The target is S-adenosylmethionine decarboxylase from Bacteroidota.

Target sequence: MEHITPQHKSVTAHIYSLRLWIKTIEPEYLKETFDKLLSSTEFHVLNFSEYFFPVQGYTAIWLLAESHLAIHTFPQNGWCYIELSGCNKDKTNLFREQVGLMDFEIKWETPEMTESSPGDS

Starting nanobody binder, numbered sequentially along the chain: EVQLVESGGGLVQPGRSLTLSCAASGFTISNVVLGWYRQAPGKQRELVAAIGPESTLYADSVKGRFTISRDNAKNSIYLQMNSLRPEDTALYYCAAKLEEGTFSIFYWGQGTQVTVSS

The predicted pose of the binder on its target:
């Protein structure tokens, strides 16, 4: 493994991730909510896919220019799991702040967003 | 004890302005996300404006007309509402999002009524 000097730091990929649960499961509300949130935080949506399970819940993914947003509902307990990743720290932080203000219960898996890179040590 | 106390609501004519205030006690607001929400009769509560340590957010319906601000010295947030319209009529709530363990806990004020009517 090689150490990258400070002037090569800009070639190192950085991923910022959020994982959380929200206490709401209605698919149309979720799609509308996250469409608006991605737009207002300026994530660029390239594609969207979704699937409805009659009993087990709703799954959706937004393919973003920078990575993805995925959601999964669990009707049996009333929670929706959310996973966001992206390469832009400010957009990811803004997403976290904005979802935190929404009127539903939240359980944070990542109390702060996490940063990941393939750096050394 | 955490408390949020809204003030400044009232009856105003369309096109006029109003300033809402929210005084916080029991915590320091400087690193807390706070916001203004509103609920019209028969509608769900909606976000109006939010302010975090480094950012603000506005609902599209109020952009350019409303301004949220924070005064850390007075431990308060404000909502300046200009060019008011009848559709802005609602009960306006102040809210703070406090982190307790892995959960975010909403603390809500009791609300202040804004009525825009001729």
């Amino acid at each position: 493994m090689e150490h990258i000097t400070p002037q090569h730091k800009s070639v190192t990929a950085h991923i910022y991730s959020l994982r959380l649960w929200i206490k709401t499961i209605e698919p149309e509300y979720l799609k509308e909510t996250f469409d608006k949130l991605l737009s207002s935080t300026e994530f660029h949506v390239l594609n969207f896919s979704e699937y409805f399970f009659p009993v087990q819940g709703y799954t959706a993914i937004w393919l973003l220019a920078e990575s993805h947003l995925a959601i999964h509902t669990f009707p049996q307990n009333g929670w929706c799991y959310i996973e966001l990743s992206g390469c832009n720290k400010d957009k990811t932080n803004l997403f976290r702040e904005q979802v935190g203000l929404m009127d539903f219960e939240i359980k944070w898996e990542t109390p702060e967003m996490t940063e990941s890179s393939p750096g050394d040590s | 004890e955490v408390q949020l106390v809204e003030s400044g609501g009232g009856l105003v004519q369309p096109g006029r302005s109003l300033t809402l205030s929210c005084a916080a006690s029991g915590f320091t607001i400087s690193n807390v996300v706070l916001g203004w929400y509103r609920q019209a009769p028969g509608k769900q509560r909606e976000l109006v404006a939010a302010i975090g340590p480094e950012s603000t957010l506005y609902a599209d319906s109020v952009k350019g007309r409303f301004t949220i601000s924070r005064d850390n010295a007075k431990n308060s947030i404000y909502l300046q509402m200009n060019s008011l319209r009848p559709e802005d009529t609602a009960l306006y709530y102040c809210a703070a999002k406090l982190e307790e363990g892995t959960f975010s806990i909403f603390y809500w004020g009791q609300g202040t009524q804004v009525t825009v009517s001729s």

Every structure and outcome here is a computed prediction, untested by experiment.

The binder's A50, in CDR2, rests against target L101, and its F103, in CDR3, against target K107. Does combining A50->V with F103->L raise binding?

Prediction: It doesn't; it lowers it. The mutant has no reliably modelled position on the target, so contacts cannot tell us which substitution is responsible. The starting sequence remains the working design.

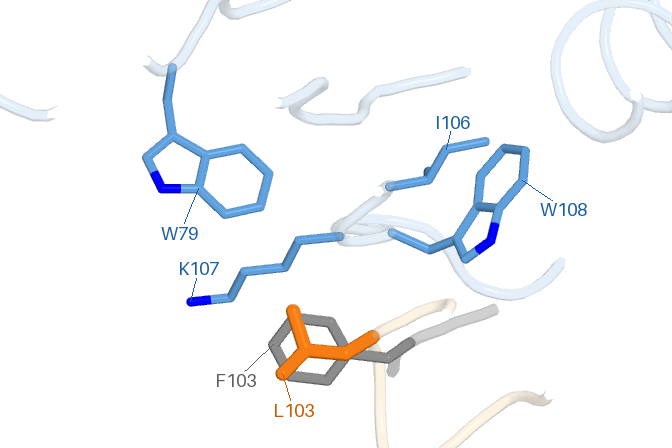
F103->L beside target W79, I106, K107 and W108, with the old side chain gray, the new one orange and target residues blue. In every panel, a dashed line is a polar contact in that particular model; the text follows the consensus of the predictions, so the two can differ.

Binder E54 has no steady partner on the target. Were the binder to carry E54->S, how would it fare?

Prediction: Likely better than the working design. The serine hydrogen-bonds to E97 on a target helix, and removing a negative charge near that glutamate probably helps too. The substitution is carried forward.

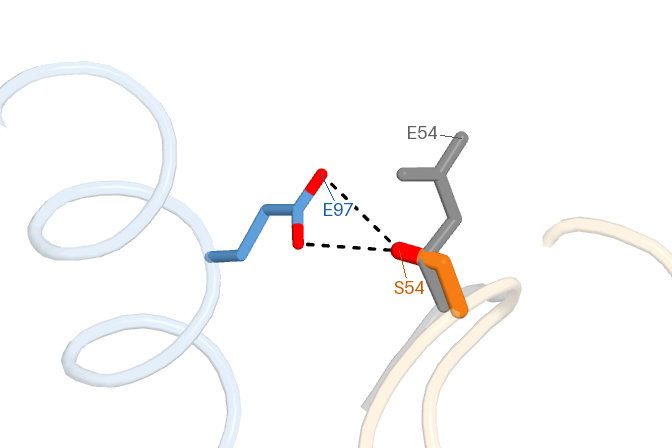
E54->S near target E97, with the old binder laid onto the new pose.

Binder A50 touches target L101, binder K97 hydrogen-bonds to the backbone of target G100, M102 and F104, and binder T102 pairs backbones with target W108. Do A50->W, K97->L and T102->I together damage binding?

Prediction: They do; binding suffers badly, and no dependable complex emerges. Leucine cannot supply lysine's side-chain hydrogen bonds, and tryptophan may crowd target L101, but the effects cannot be separated here.

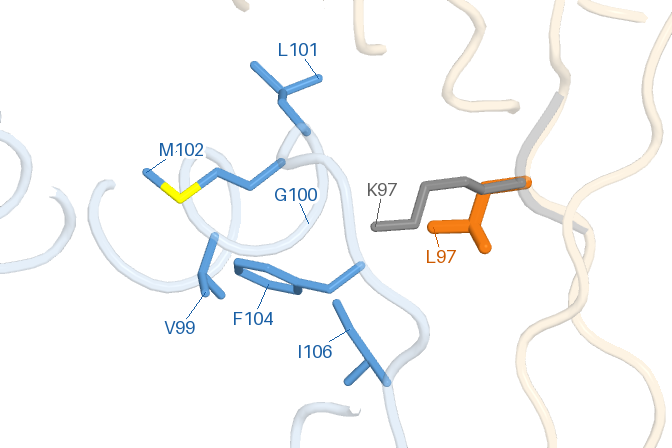
K97->L laid onto the earlier design's pose, near target G100, M102 and F104.

Now take K97->Q alone, replacing the binder lysine that bonds to that stretch of target backbone. Is binding stronger or weaker?

Prediction: Much weaker, with no convincing placement on the target. Lysine's long, positively charged side chain suits a cluster of backbone carbonyls. Glutamine also donates hydrogen bonds, so the likely shortfall is reach or charge.

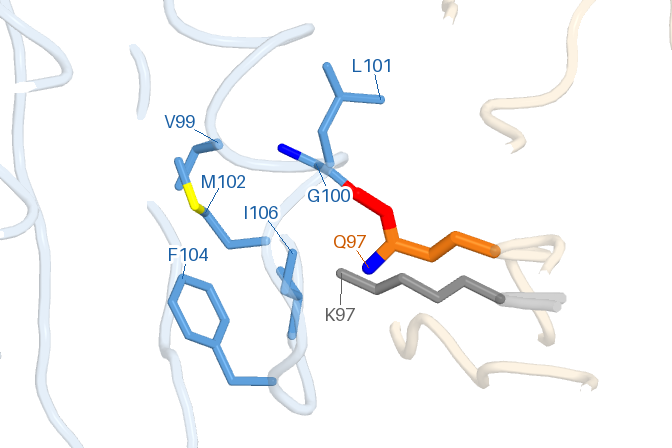
K97->Q beside target G100, M102 and F104.

Close to that same lysine, binder S104 pairs backbones with target I106 and hydrogen-bonds to target W108. Does K97->H with S104->A raise binding?

Prediction: It doesn't; it lowers it sharply, leaving the bound arrangement uncertain. Histidine is shorter than lysine and mostly neutral, which fits the same explanation, although losing the serine hydroxyl may contribute.

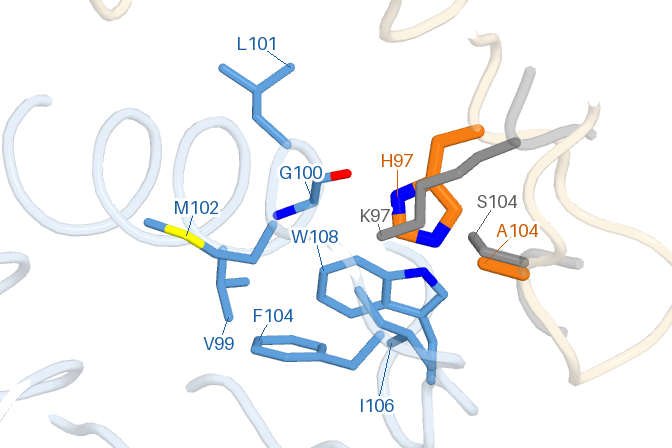
K97->H and S104->A with target G100, M102, F104, I106 and W108.

Were the binder to carry only S104->N, at the serine bonded to target I106 and W108, how would it fare?

Prediction: Likely on par with the working design, which keeps serine. Asparagine bonds to target W108, but the backbone pairing goes, as does binder K97's bond to target F104. New contacts may compensate: binder L47 and P53 meet target D103 and E97 respectively, and binder E99 forms a salt bridge with target R96.

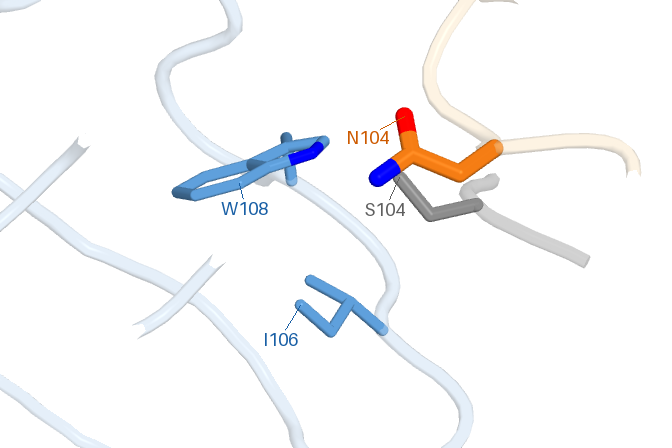
S104->N beside target I106 and W108.

Does S104->L, which puts a hydrophobic binder side chain beside those same target residues, I106 and W108, damage binding?

Prediction: It doesn't; binding is stable. Leucine keeps the backbone bond to target I106 and lies against both residues, apparently trading a hydrogen bond for packing. Without a gain, it is not adopted.

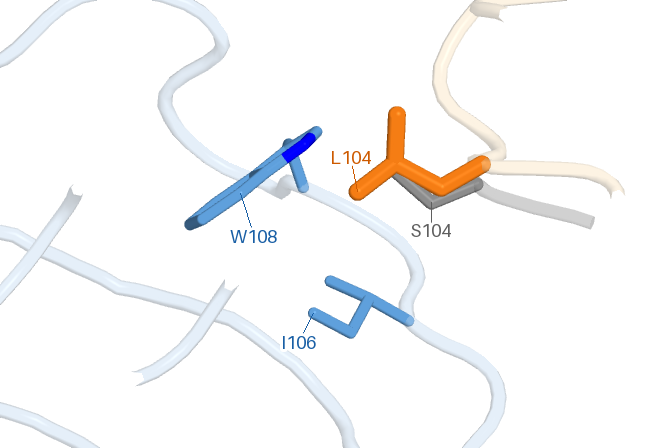
S104->L beside target I106 and W108.

Back in CDR2, binder S55 hydrogen-bonds to target Q98. Which word fits the S55->R mutant's binding, stronger or weaker?

Prediction: Neither; about equal. Arginine reaches target L94 and forms a salt bridge with target E97, while binder L47 meets target D103. These gains may only offset the lost hydrogen bond and the cost of ordering a flexible side chain. Serine stays.

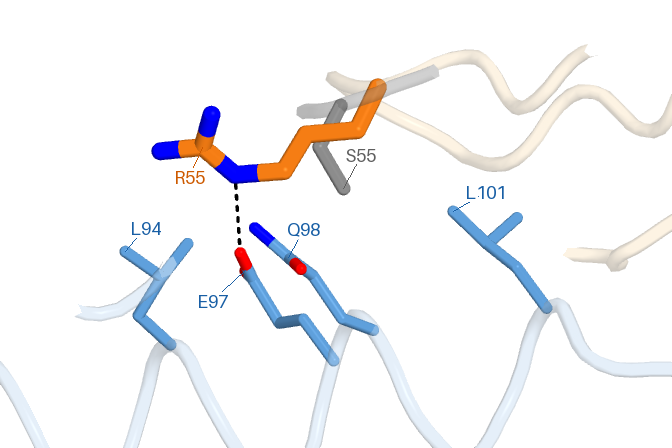
S55->R with target L94, E97, Q98 and L101.

While binder S55 bonds to target Q98, binder L57 nestles against target L101 and M102. Does S55->M with L57->W raise binding?

Prediction: It doesn't; it lowers it greatly. Methionine lies along target L94, E97 and Q98 without the hydrogen bond, and tryptophan touches target L101 but loses M102. Either the missing polar group or the extra bulk could spoil the fit against the helix.

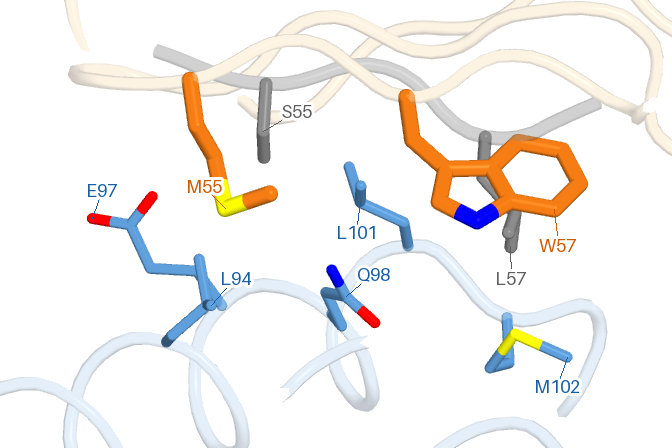
S55->M and L57->W with target L94, E97, Q98, L101 and M102.

Binder T102 pairs backbones with target W108, and binder F106 lies over target D103, F104 and E105. How would a mutant carrying T102->G and F106->Y fare?

Prediction: Likely better than the working design. Glycine keeps the backbone bond, and tyrosine hydrogen-bonds to target D103, which binder L47 now touches too. Binder E99 gains a salt bridge to target R96 and a hydrogen bond to target W108. Glycine's flexibility may let the loop settle, and a hydroxyl suits an aspartate, but neither substitution is tested alone. Both are carried forward.

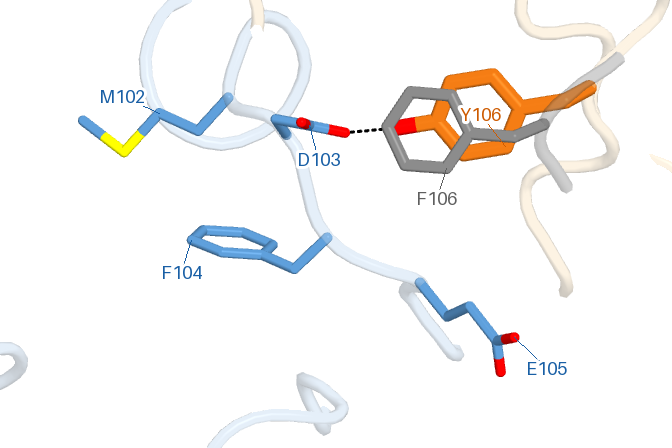
F106->Y beside target M102, D103, F104 and E105.

Binder L98 has no regular target contact, binder E99 engages target R96 and W108, and binder F103 leans on target K107. Do L98->F, E99->D and F103->L damage binding?

Prediction: They don't; binding is stable. The new phenylalanine finds no partner, aspartate only grazes target W108, and leucine just brushes target I106 and K107. Binder Y106 also loses its bond to target D103. These thinner contacts do not explain the level result, and the working design is unchanged.

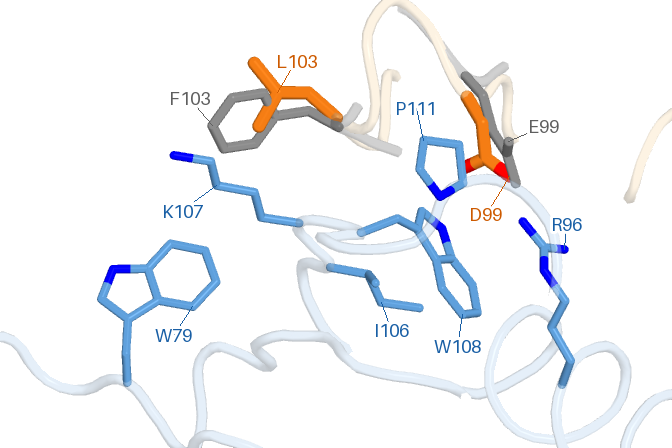
E99->D and F103->L with target R96, I106, K107 and W108.

Binder N31, in CDR1, makes no lasting contact with the target. Is binding stronger or weaker with N31->G?

Prediction: Neither; about equal. Glycine makes no lasting contact either, suggesting that this position contributes little. The substitution is set aside.

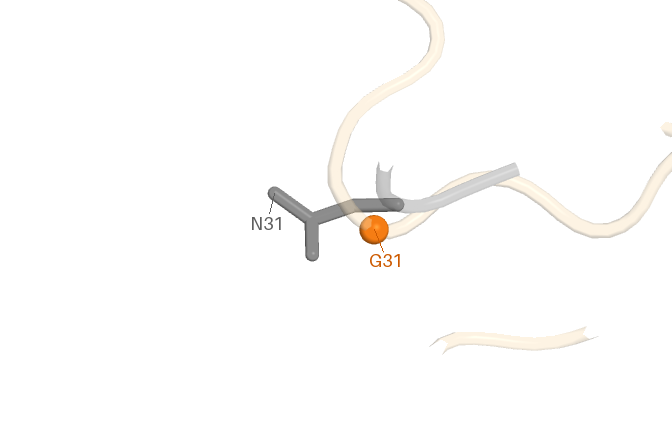
N31->G, with no target residue close enough to draw.

Binder A50 touches target L101, binder S104 bonds to target I106 and W108, and binder Y106 bonds to target D103. Do A50->I, S104->L and Y106->N raise binding?

Prediction: They don't; they lower it severely, and the mutant cannot be placed with confidence. Since S104->L was tolerated in an earlier working design, suspicion falls on crowding at binder position 50 or the lost ring at 106.

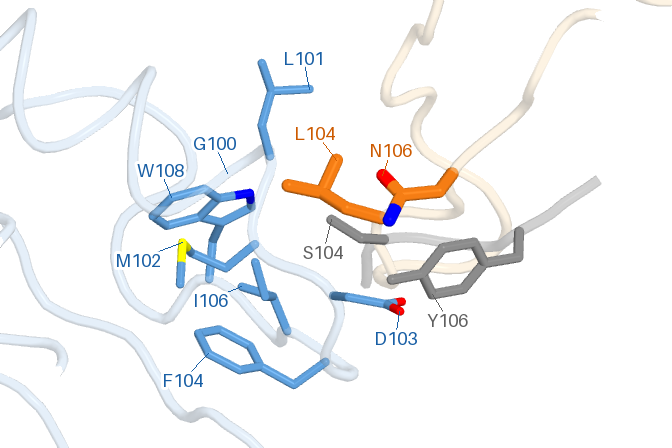
S104->L and Y106->N with target D103, F104, I106 and W108.

Binder G52 skims target E97 and L101, while binder S104 holds target I106 and W108, and binder Y106 holds target D103. Were the binder to carry G52->D, S104->P and Y106->T, how would it fare?

Prediction: Likely far worse than the working design, with no trustworthy bound structure. Each substitution is a plausible cause: aspartate brings negative charge near target E97, proline lacks a backbone NH for strand pairing, and threonine gives up the aromatic ring.

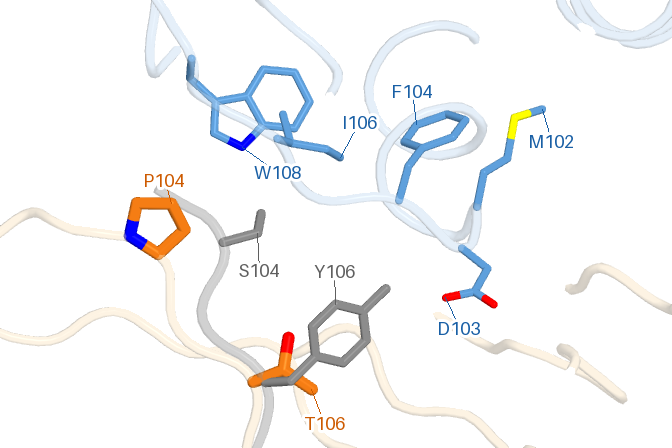
S104->P and Y106->T laid onto the earlier design's pose, near target D103, I106 and W108.

Binder G102 hydrogen-bonds through its backbone to that of target W108. Does G102->F damage binding?

Prediction: It does; binding suffers. The backbone bond survives and the ring settles against target W108 and P111, but binder E99 loses its packing against that tryptophan. The added contact may not repay the disturbance to the loop, and glycine stays.

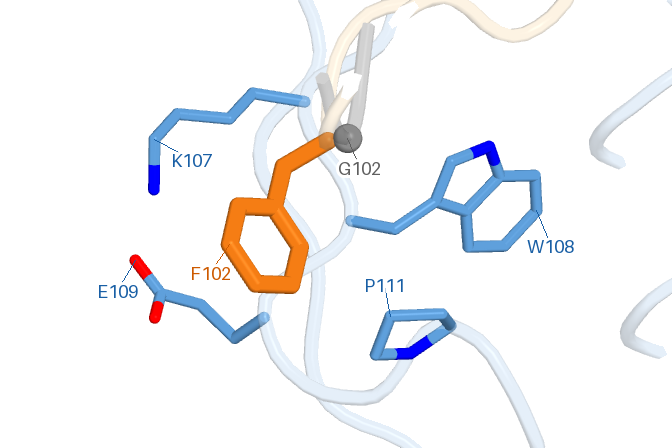
G102->F with target K107, W108, E109 and P111.

Binder S54 and S55 both hydrogen-bond to target E97, the latter also to target Q98, and binder F103 rests on target K107. With S54->G, S55->I and F103->Y, is binding stronger or weaker?

Prediction: Much weaker. Glycine and tyrosine find no steady partners, isoleucine merely touches target L94 and Q98, and binder E99 stops packing against target W108. Stripping the hydrogen bonds to the helix is a likely cause, though the tyrosine may share the blame.

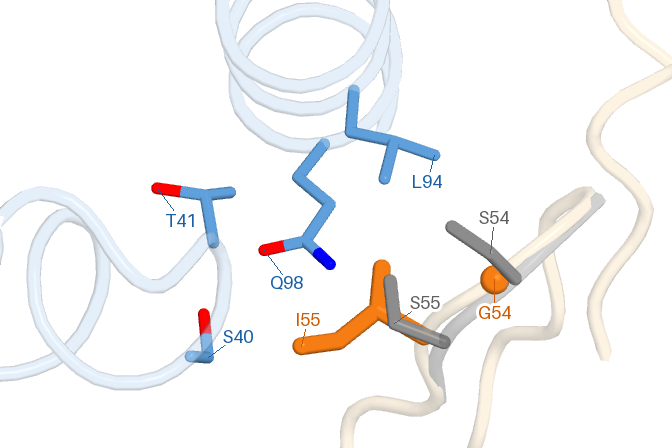
S55->I and S54->G near target L94 and Q98, with the old binder laid onto the new pose.

Binder N31 has no steady partner, binder E99 engages target R96 and W108, and binder F103 contacts target K107. Do N31->G, E99->D and F103->L raise binding?

Prediction: They don't; binding is flat, and none is kept. Glycine stays out of contact, aspartate only skims target W108, and leucine still meets target K107. With F103->L tolerated again, A50->V looks the likelier culprit in the first mutant, although the surrounding sequence differs.

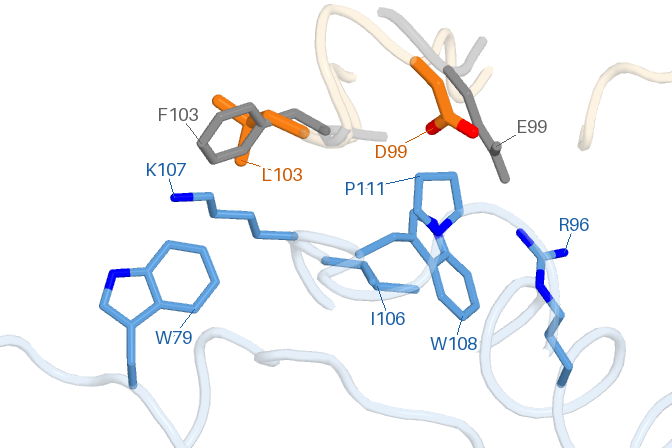
F103->L and E99->D with target W79, R96, K107 and W108.

Neither L98 nor I105 of the binder steadily touches the target, while its E99 bonds to target R96 and W108. How would the binder fare with L98->F, E99->D and I105->K?

Prediction: Likely better than the working design, and all three are kept. The contacts do not explain why: phenylalanine and lysine have no steady partners, aspartate hardly reaches target W108, and binder Y106 loses its bond to target D103. The earlier mutant combining L98->F and E99->D with F103->L was level, so the difference could lie in adding the lysine, retaining binder F103, or both.

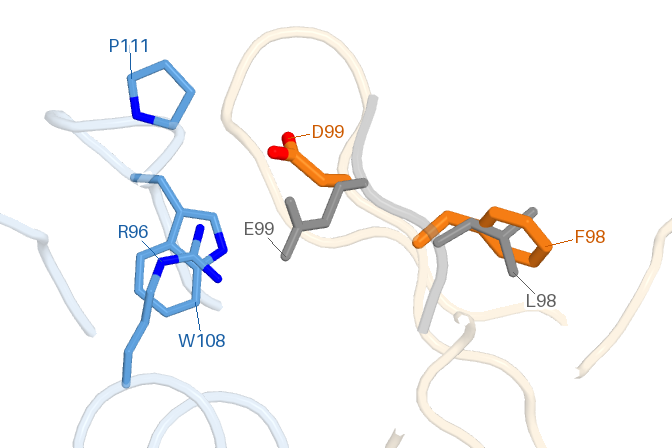
E99->D and L98->F with target R96, W108 and P111.

This mutant is the best design overall, predicted to bind far better than the starting nanobody. It carries E54->S, L98->F, E99->D, T102->G, I105->K and F106->Y, and its interface is modelled with confidence.

Final sequence: EVQLVESGGGLVQPGRSLTLSCAASGFTISNVVLGWYRQAPGKQRELVAAIGPSSTLYADSVKGRFTISRDNAKNSIYLQMNSLRPEDTALYYCAAKFDEGGFSKYYWGQGTQVTVSS

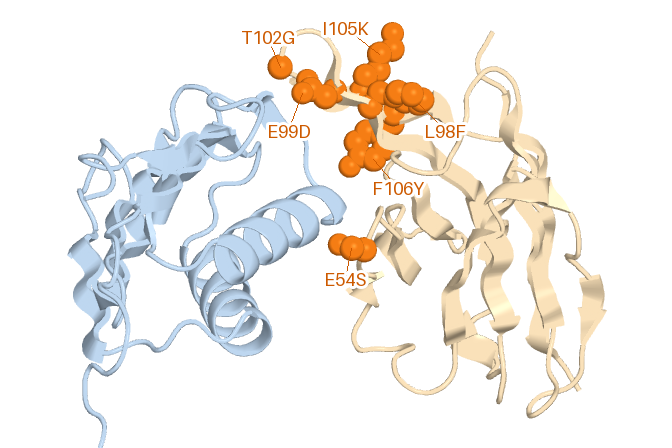
The whole final complex, with the target pale blue, the binder pale orange and side chains that differ from the start as orange spheres.

So what does this target want from a binder? The predictions most clearly favor lysine at binder position 97, bonding to the backbone of target G100, M102 and F104. Every mutant lacking it fares far worse. Along the helix, they favor polar side chains at binder positions 54 and 55 facing target E97 and Q98: serine serves at both, and arginine is tolerated at 55. Binder V33, A50 and L57 form a hydrophobic seat for target L101. Mutants that enlarge binder position 50 or 57 all do worse, though always with other substitutions present.

Along the target strand from I106 to W108, the predictions favor backbone pairing from binder positions 102 and 104. Glycine does better than phenylalanine at 102, while 104 accepts serine, asparagine or leucine. Binder F103 covers target W79 and K107, and leucine appears tolerable in its place. An aromatic residue at binder position 106 looks worth keeping, on the evidence of combined substitutions only, although its hydrogen bond to target D103 seems dispensable.

The predictions argue against replacing the binder's K97, putting acidic residues near target E97, trading the CDR2 serines for nonpolar residues, or crowding target L101.